Nanobody edits against a Bacillus YolD-like family protein

Target, the YolD-like protein (possibly a single domain of it): MYDSSHKIRGILEDLNKLPKPIVTEDMREQLERSLIYSMQTKEEIDISYYRDGHISNMYINVLHIEPMTKTVYCTDAFGLNTEFKFDELVNIAD

Starting nanobody, with both chains numbered sequentially as shown: EVQLVESGGGLVQAGGSLRLSCAASGSTSNILIMGWYRQAPGKQRVVVASITNGGSTYYSNSVKGRFTISRDNAKNTVYLQMNSLKPEDTAVYYCWLLKLGGDTYWGQGTQVTVSS

Folding the sequences together gives this model.
Amino acid sequence: MYDSSHKIRGILEDLNKLPKPIVTEDMREQLERSLIYSMQTKEEIDISYYRDGHISNMYINVLHIEPMTKTVYCTDAFGLNTEFKFDELVNIAD
Amino acid sequence: EVQLVESGGGLVQAGGSLRLSCAASGSTSNILIMGWYRQAPGKQRVVVASITNGGSTYYSNSVKGRFTISRDNAKNTVYLQMNSLKPEDTAVYYCWLLKLGGDTYWGQGTQVTVSS
Repeated sequence: MYDSSHKIRGILEDLNKLPKPIVTEDMREQLERSLIYSMQTKEEIDISYYRDGHISNMYINVLHIEPMTKTVYCTDAFGLNTEFKFDELVNIAD
Repeated sequence: EVQLVESGGGLVQAGGSLRLSCAASGSTSNILIMGWYRQAPGKQRVVVASITNGGSTYYSNSVKGRFTISRDNAKNTVYLQMNSLKPEDTAVYYCWLLKLGGDTYWGQGTQVTVSS
């Protein structure tokens, strides 16, 4: 069964997608220092991530970095568990 | 390049203690995190504990209160004090570190066997 409204919405969402930003070595190192800072201080940090063609921001507290799966385990501003892959994390220059 | 050498594994009775050590050598500047993983027979490798260069620790729930991780930054060495060992702690224990820039390094593992 097809649904033409869902097909049209899918096409419009594809047209609005951005390519994944390039993350330089310096930007990656800055991100890593911020993740460690959050782990050490238990303070929230503002991160940017690329997911499904969009760049979004979130405040997180970093709990643990899992190197085998390249995953950052954290909590959001409400204390709910969330996670990000390293390659989802980006830094956008102003 | 970094080499990691674990030591301190062995056979111990349930309720006993072991202390693991892991020394890093080679290009050891900017080590951000050191830690321990374990892999029990038939299971995936999972986190046990980690410690940042500033001394902040993380423990899995299964070892919290029984295991203590510590770090000597001058020697680039991480330790895992394992108390109140249970048969469920039987695994190969791997040392691990993360350097600034995202590079990760793993040791070859040391066997810990806890008999009942």

All structures and binding outcomes here were computed, and none came from an experiment.

Mutant 1 combined N53F, S56Y and Y58L in CDR2 of the starting nanobody, the first template, and was expected to reduce affinity sharply. In the template, S56 rested against target Q40, Y58 lay on target H64, and N53 only grazed target I36 and Q40. The mutant could not be placed reliably, so the added bulk at 53 and 56 and the lost ring at 58 all remained suspects.

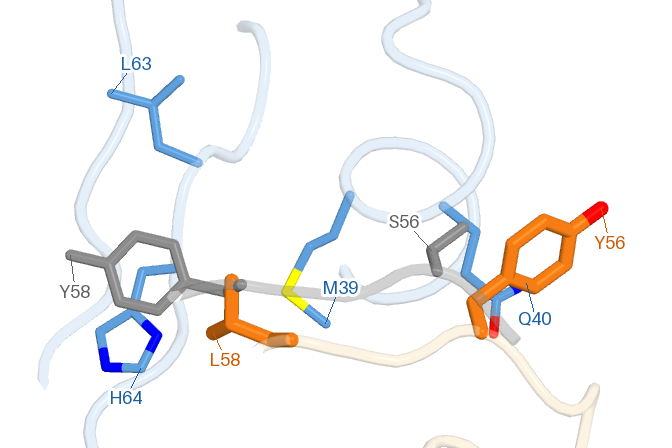
S56Y and Y58L near target M39, Q40 and H64, with old side chains gray, new ones orange and target residues blue. In every panel, a dashed line is a polar contact in that particular model; only those that persist from model to model count as bonds in the text.

Mutant 2 carried L32H and I33A in CDR1 and T104L in CDR3. Predicted affinity fell steeply. L32 and I33 had covered target I36, with I33 also reaching M39 and I65, while T104 met target P67. No dependable complex emerged, though a polar ring and a lone methyl group would plausibly cover that hydrophobic patch poorly.

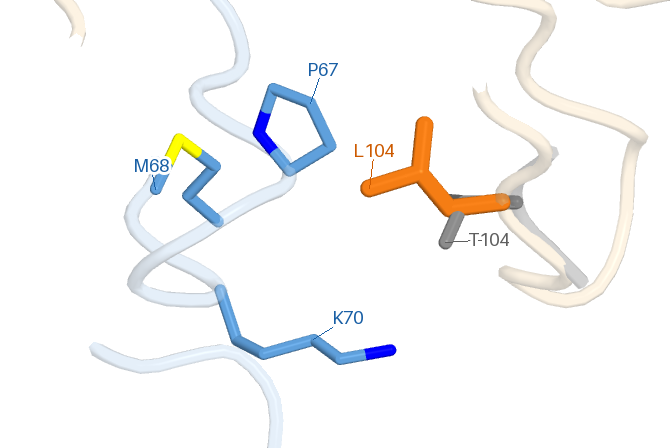
T104L laid onto the template's pose, beside target P67, M68 and K70.

Mutant 3, T52W in CDR2, was expected to weaken binding greatly. The threonine had nestled against target M39 and Q40 and hydrogen-bonded to Q40. Tryptophan left the binding mode unresolved, probably because its indole was too large for this spot against the target helix.

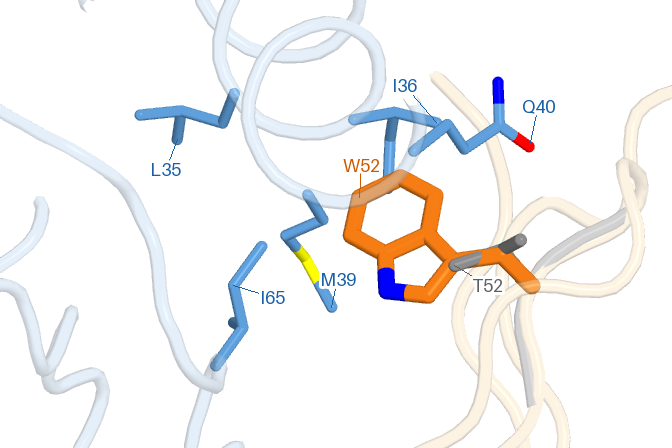
T52W laid onto the template's pose, among target L35, I36, M39, Q40 and I65.

Mutant 4 made the CDR2 edit S50H and was expected to enhance affinity. Serine had hardly reached target H64, whereas histidine lay against it and hydrogen-bonded to the backbone of target I65. A longer side chain with a polar ring seemed to suit this strand. Nearby, framework Y37 traded its hydrogen bond with target E66 for one to the I65 backbone, and framework V47 gained a backbone hydrogen bond to E66. This mutant became the template.

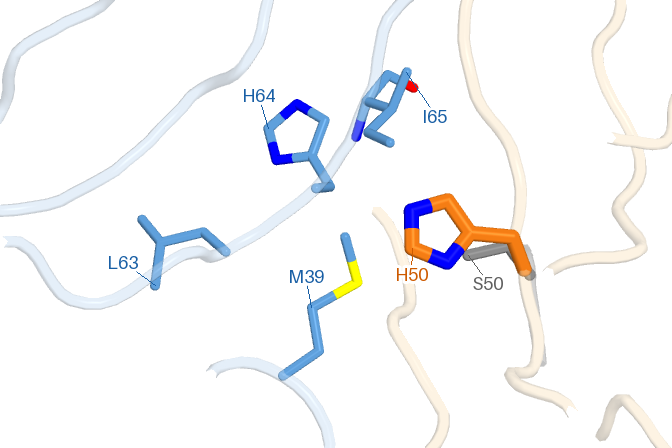
S50H beside target M39, L63, H64 and I65.

Mutant 5 brought together S56G in CDR2 with L100I and G101S in CDR3, and a large loss of affinity was predicted. S56 had hydrogen-bonded to the backbone of target M39, L100 had leaned on target E29 and R33, and the G101 backbone had bonded to target E32. Glycine removed the hydroxyl at 56, but without a trustworthy model of the complex the loss could not be assigned to one edit.

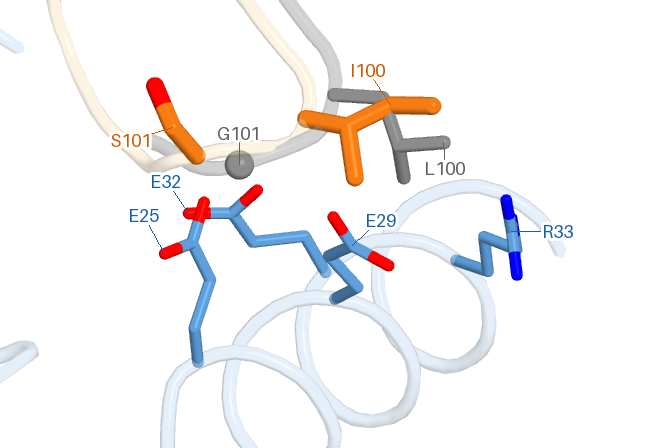
L100I and G101S near target E25, E29, E32 and R33.

Mutant 6, the single CDR1 edit L32S, was expected to reduce affinity severely. Serine still touched target I36, but a small polar group probably buried much less of it than leucine had. The hydrogen bonds from binder Y37 and V47 to the target strand also disappeared.

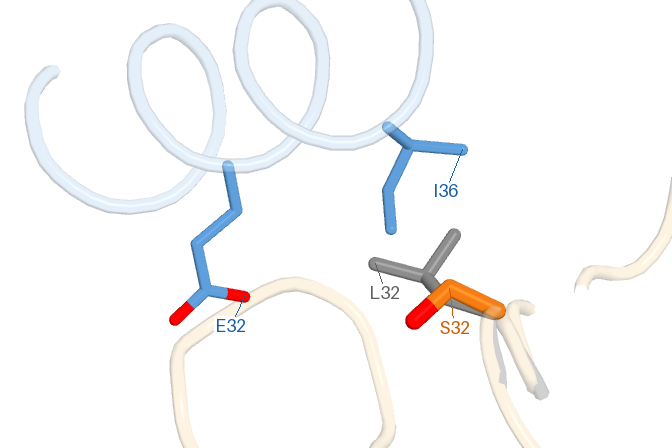
L32S next to target E32 and I36.

Mutant 7 paired N30E in CDR1 with G54L in CDR2, and its predicted affinity was lower than the template's. N30 had no steady partner, and E30 formed a salt bridge with target R33. L54 rested on target Q40 but lacked the glycine's backbone hydrogen bond to it. Binder H50 and V47 also lost their hydrogen bonds to the strand, which may have outweighed the new charge pair.

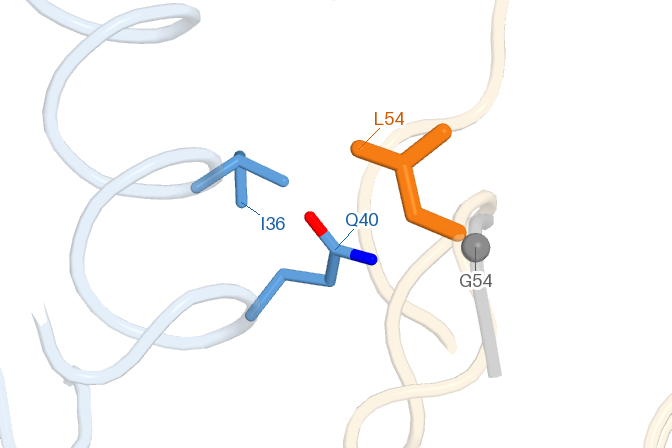
G54L beside target I36 and Q40.

Mutant 8 combined N30E with L98W in CDR3 and was expected to leave affinity about the same. E30 again paired with target R33. Where L98 had made no lasting contact, the broad indole reached target E32, I36, I65 and F86. Binder V47 lost its bond to target E66, but the contacts did not clearly explain why the additions brought no gain. The template stayed.

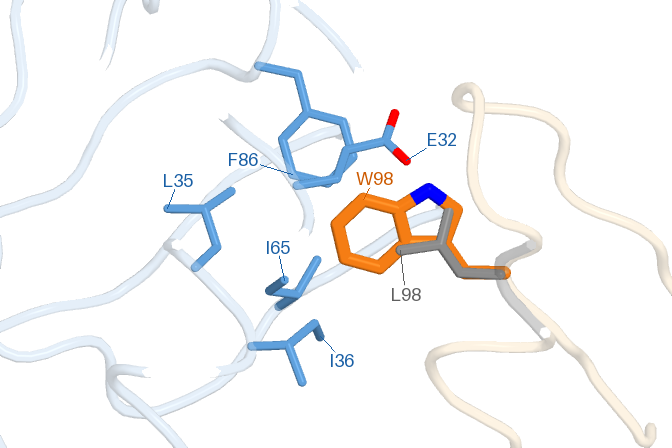
L98W among target E32, L35, I36, I65 and F86.

Mutant 9 carried G54L alone, and the computed result was a steep drop in affinity. G54 had hydrogen-bonded to target Q40 through its backbone, and the mutant had no well-defined binding position. Glycine permits backbone shapes that leucine disfavors, so the loop may have been harder to seat in this template.

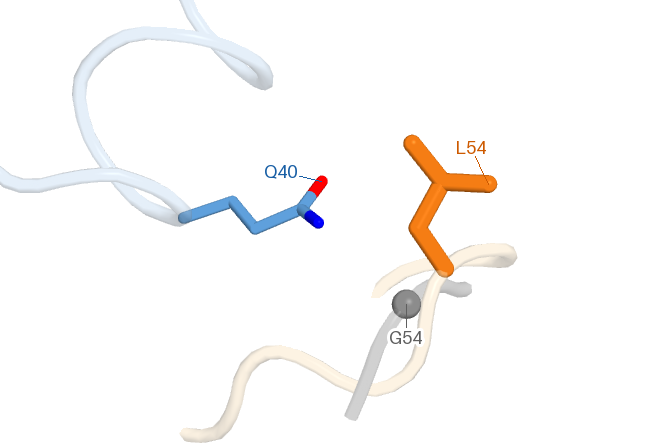
G54L with target Q40.

Mutant 10 joined G54L to K99M in CDR3 and was expected to bind far more weakly than the template. Here L54 touched target I36 and Q40 and kept the backbone hydrogen bond, while M99, like the lysine, only brushed target E32. Binder V47 came away from target E66, and Y37 switched its bond from I65 back to E66. As in mutant 7, leucine at 54 coincided with a disturbed hold on the strand.

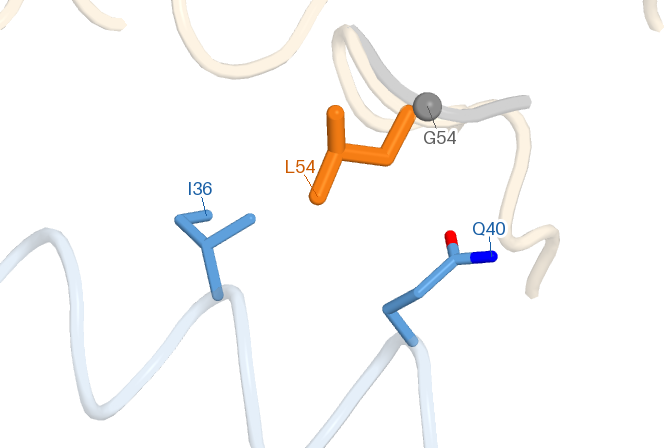
G54L against target I36 and Q40.

For mutant 11, with H50S, N53S and L98F, affinity was predicted to decline. F98 reached target E32 and F86, and S53 remained peripheral. Back at serine, position 50 lost target H64 and I65, and the strand hydrogen bonds that binder Y37 and V47 had gained in mutant 4 vanished. The reversion was therefore the likeliest cause.

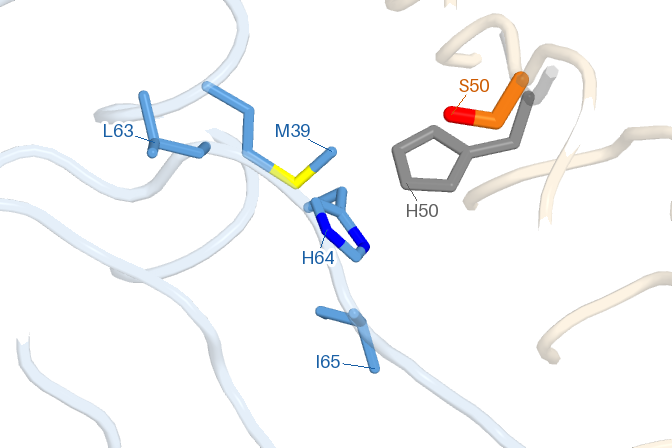
H50S near target M39, L63, H64 and I65.

Mutant 12 introduced T52I, Y58N and G101L, which together were expected to reduce affinity drastically. T52 and Y58 had supplied both close contact and hydrogen bonds, to target Q40 and H64 respectively, and G101 had bonded to target E32. No convincing complex was found. The lost hydroxyl, the lost aromatic ring or crowding at 101 could each have contributed.

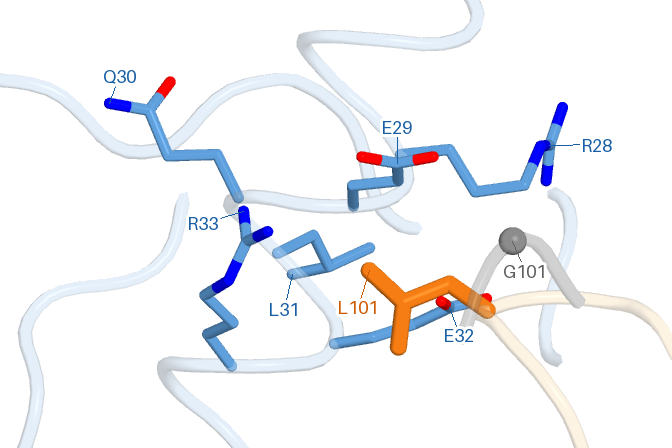
G101L laid onto the template's pose, along target R28 to R33.

Mutant 13 combined G54L with T104I, and the pair was expected to enhance affinity. L54 gave up the backbone bond to target Q40 but covered I36 and Q40. T104 had no steady contact in the template, whereas I104 settled against target P67 and K70, and binder Y37 and V47 shifted toward target M68 and P67. Since G54L alone had fared poorly, a nonpolar side chain on the proline probably made the difference, although T104I was never tried by itself. Both edits entered the template.

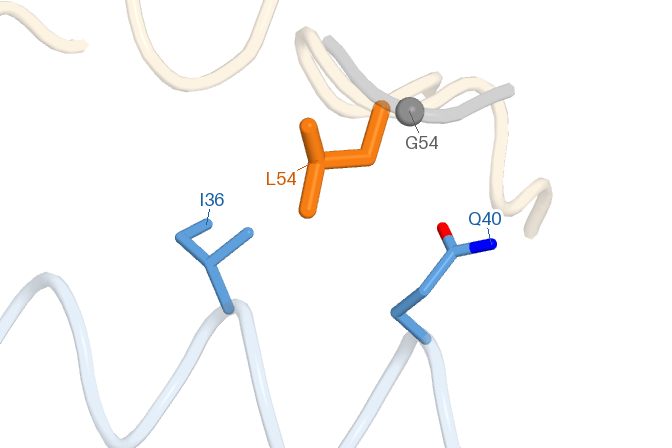
G54L alongside target I36 and Q40.

Mutant 14, with N53Y, S56R and L98I, had a much lower predicted affinity. In the template, N53 skimmed target I36, S56 hydrogen-bonded to target M39 and Q40, and L98 now touched target F86. The mutant's placement was too uncertain to interpret. A long arginine might have disrupted the serine's short-range bonds, but this edit was not isolated.

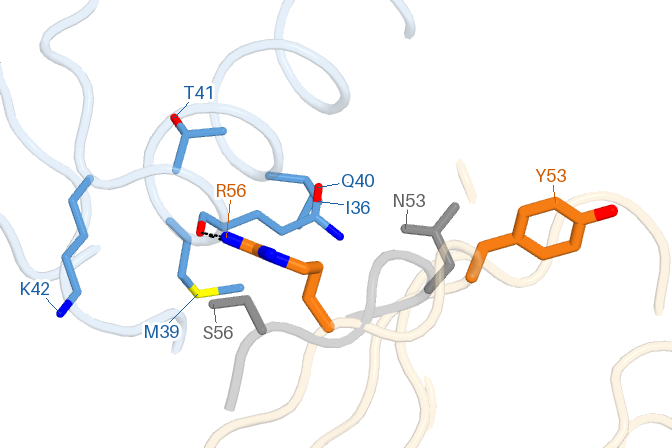
S56R and N53Y near target I36, M39, Q40, T41 and K42.

Mutant 15 carried N30E, L98W and G101A and was expected to strengthen binding. E30 added the salt bridge to target R33, and W98 extended the leucine's contact with target F86 to E32 and I65. A101 kept the backbone bond to E32, and binder I104 also reached F86, although G102 lost its hydrogen bonds. N30E and L98W had been neutral in mutant 8, so the gain may have depended on alanine, on the newer template, or on both. All three edits were carried forward.

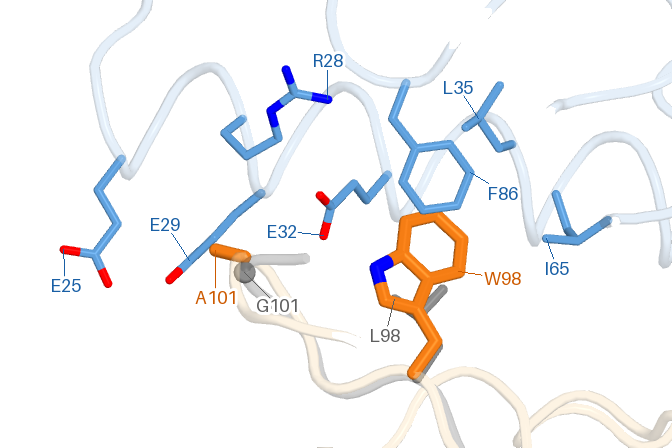
G101A and L98W near target E25, R28, E29, E32, I65 and F86.

Mutant 16 made the edit I104L, and predicted affinity dropped heavily. Isoleucine had spanned target P67 and F86, while leucine kept only P67. The two side chains are equal in size and similarly nonpolar, so isoleucine's branch close to the backbone probably provided the fit.

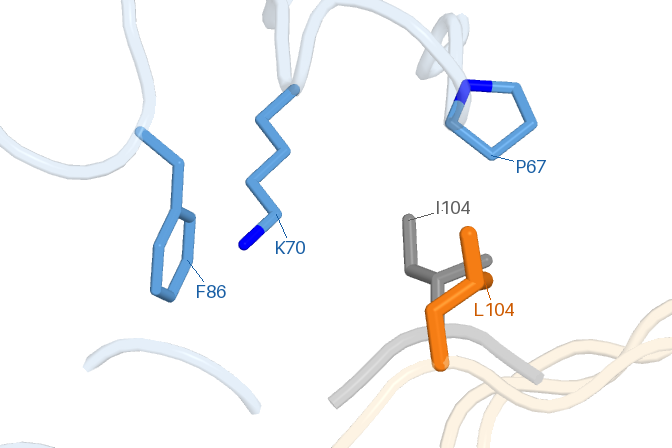
I104L with target P67, K70 and F86.

Mutant 17, T52V, was expected to have little effect on affinity, and the template was kept. Valine touched target I36 and M39 just as threonine had, while the backbones of binder L54 and G55 gained bonds to target Q40. T52 no longer hydrogen-bonded to Q40 in this template, which may explain why a similarly shaped methyl could replace its hydroxyl.

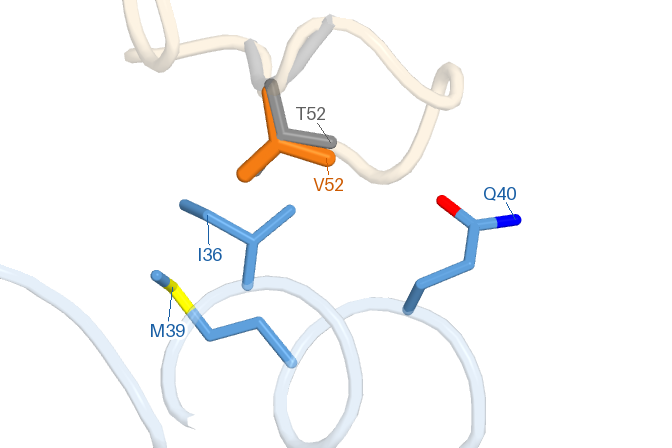
T52V beside target I36, M39 and Q40.

With L32G, mutant 18 was expected to suffer a major loss of affinity. Leucine had lain across target E32 and I36, and glycine scarcely reached I36. Binder I33 and L100 lost target I65 and E29 respectively, and binder E30 came close to the like charge of target E29. Together with L32S, this suggested that the leucine's bulk both covered I36 and steadied its neighbors.

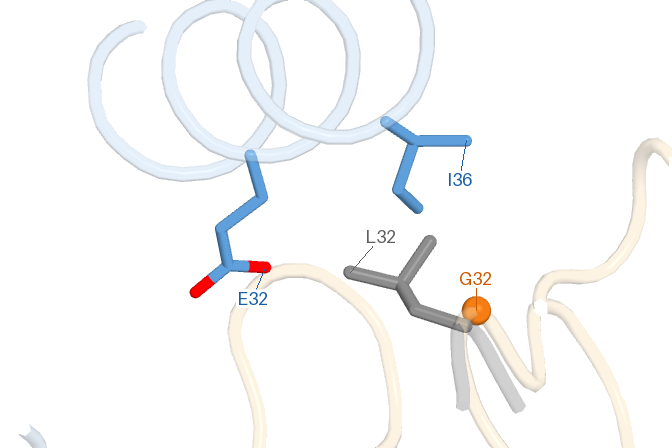
L32G near target E32 and I36.

The best design overall was mutant 15, carrying N30E, S50H, G54L, L98W, G101A and T104I. Its modelled interface was confident, and it was expected to bind far more tightly than the starting nanobody.

Final nanobody: EVQLVESGGGLVQAGGSLRLSCAASGSTSEILIMGWYRQAPGKQRVVVAHITNLGSTYYSNSVKGRFTISRDNAKNTVYLQMNSLKPEDTAVYYCWLWKLAGDIYWGQGTQVTVSS

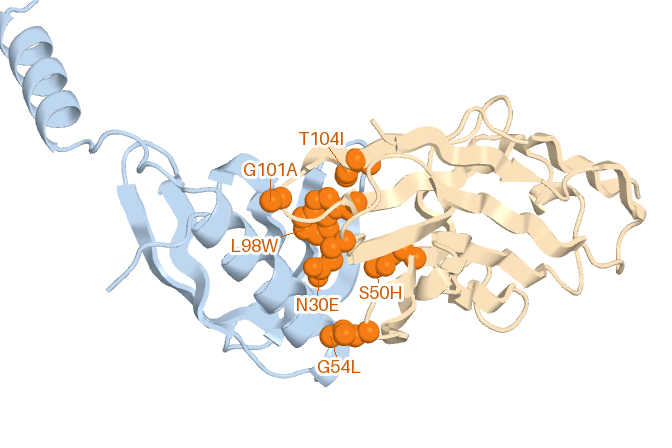
The whole final complex, with the target pale blue, the binder pale orange and side chains that differ from the start as orange spheres.

The predictions favored nonpolar cover over the target's I36, M39, I65, P67 and F86. Single edits supported leucine at binder position 32 against I36, isoleucine at 104 across P67 and F86, and a compact threonine or valine at 52. They also supported histidine at 50, which met the target strand with both a ring and a backbone hydrogen bond. Binder I33 and Y58 added contacts, as did Y37, V47, W96 and W106 around the target's P67 loop, but none was tested alone.

Other features were favored only in combination: tryptophan at binder position 98 toward target I65 and F86, glutamate at 30 opposite target R33, alanine at 101 with its backbone bonded to target E32, and leucine at 54 when I104 was present. Serine at 56, bonded to target M39 and Q40, was retained, and every mutant replacing it fared badly, though always alongside other edits. On the binder, the predictions argued for avoiding serine or glycine at 32, tryptophan at 52, a return to serine at 50, leucine at 104, and G54L on its own.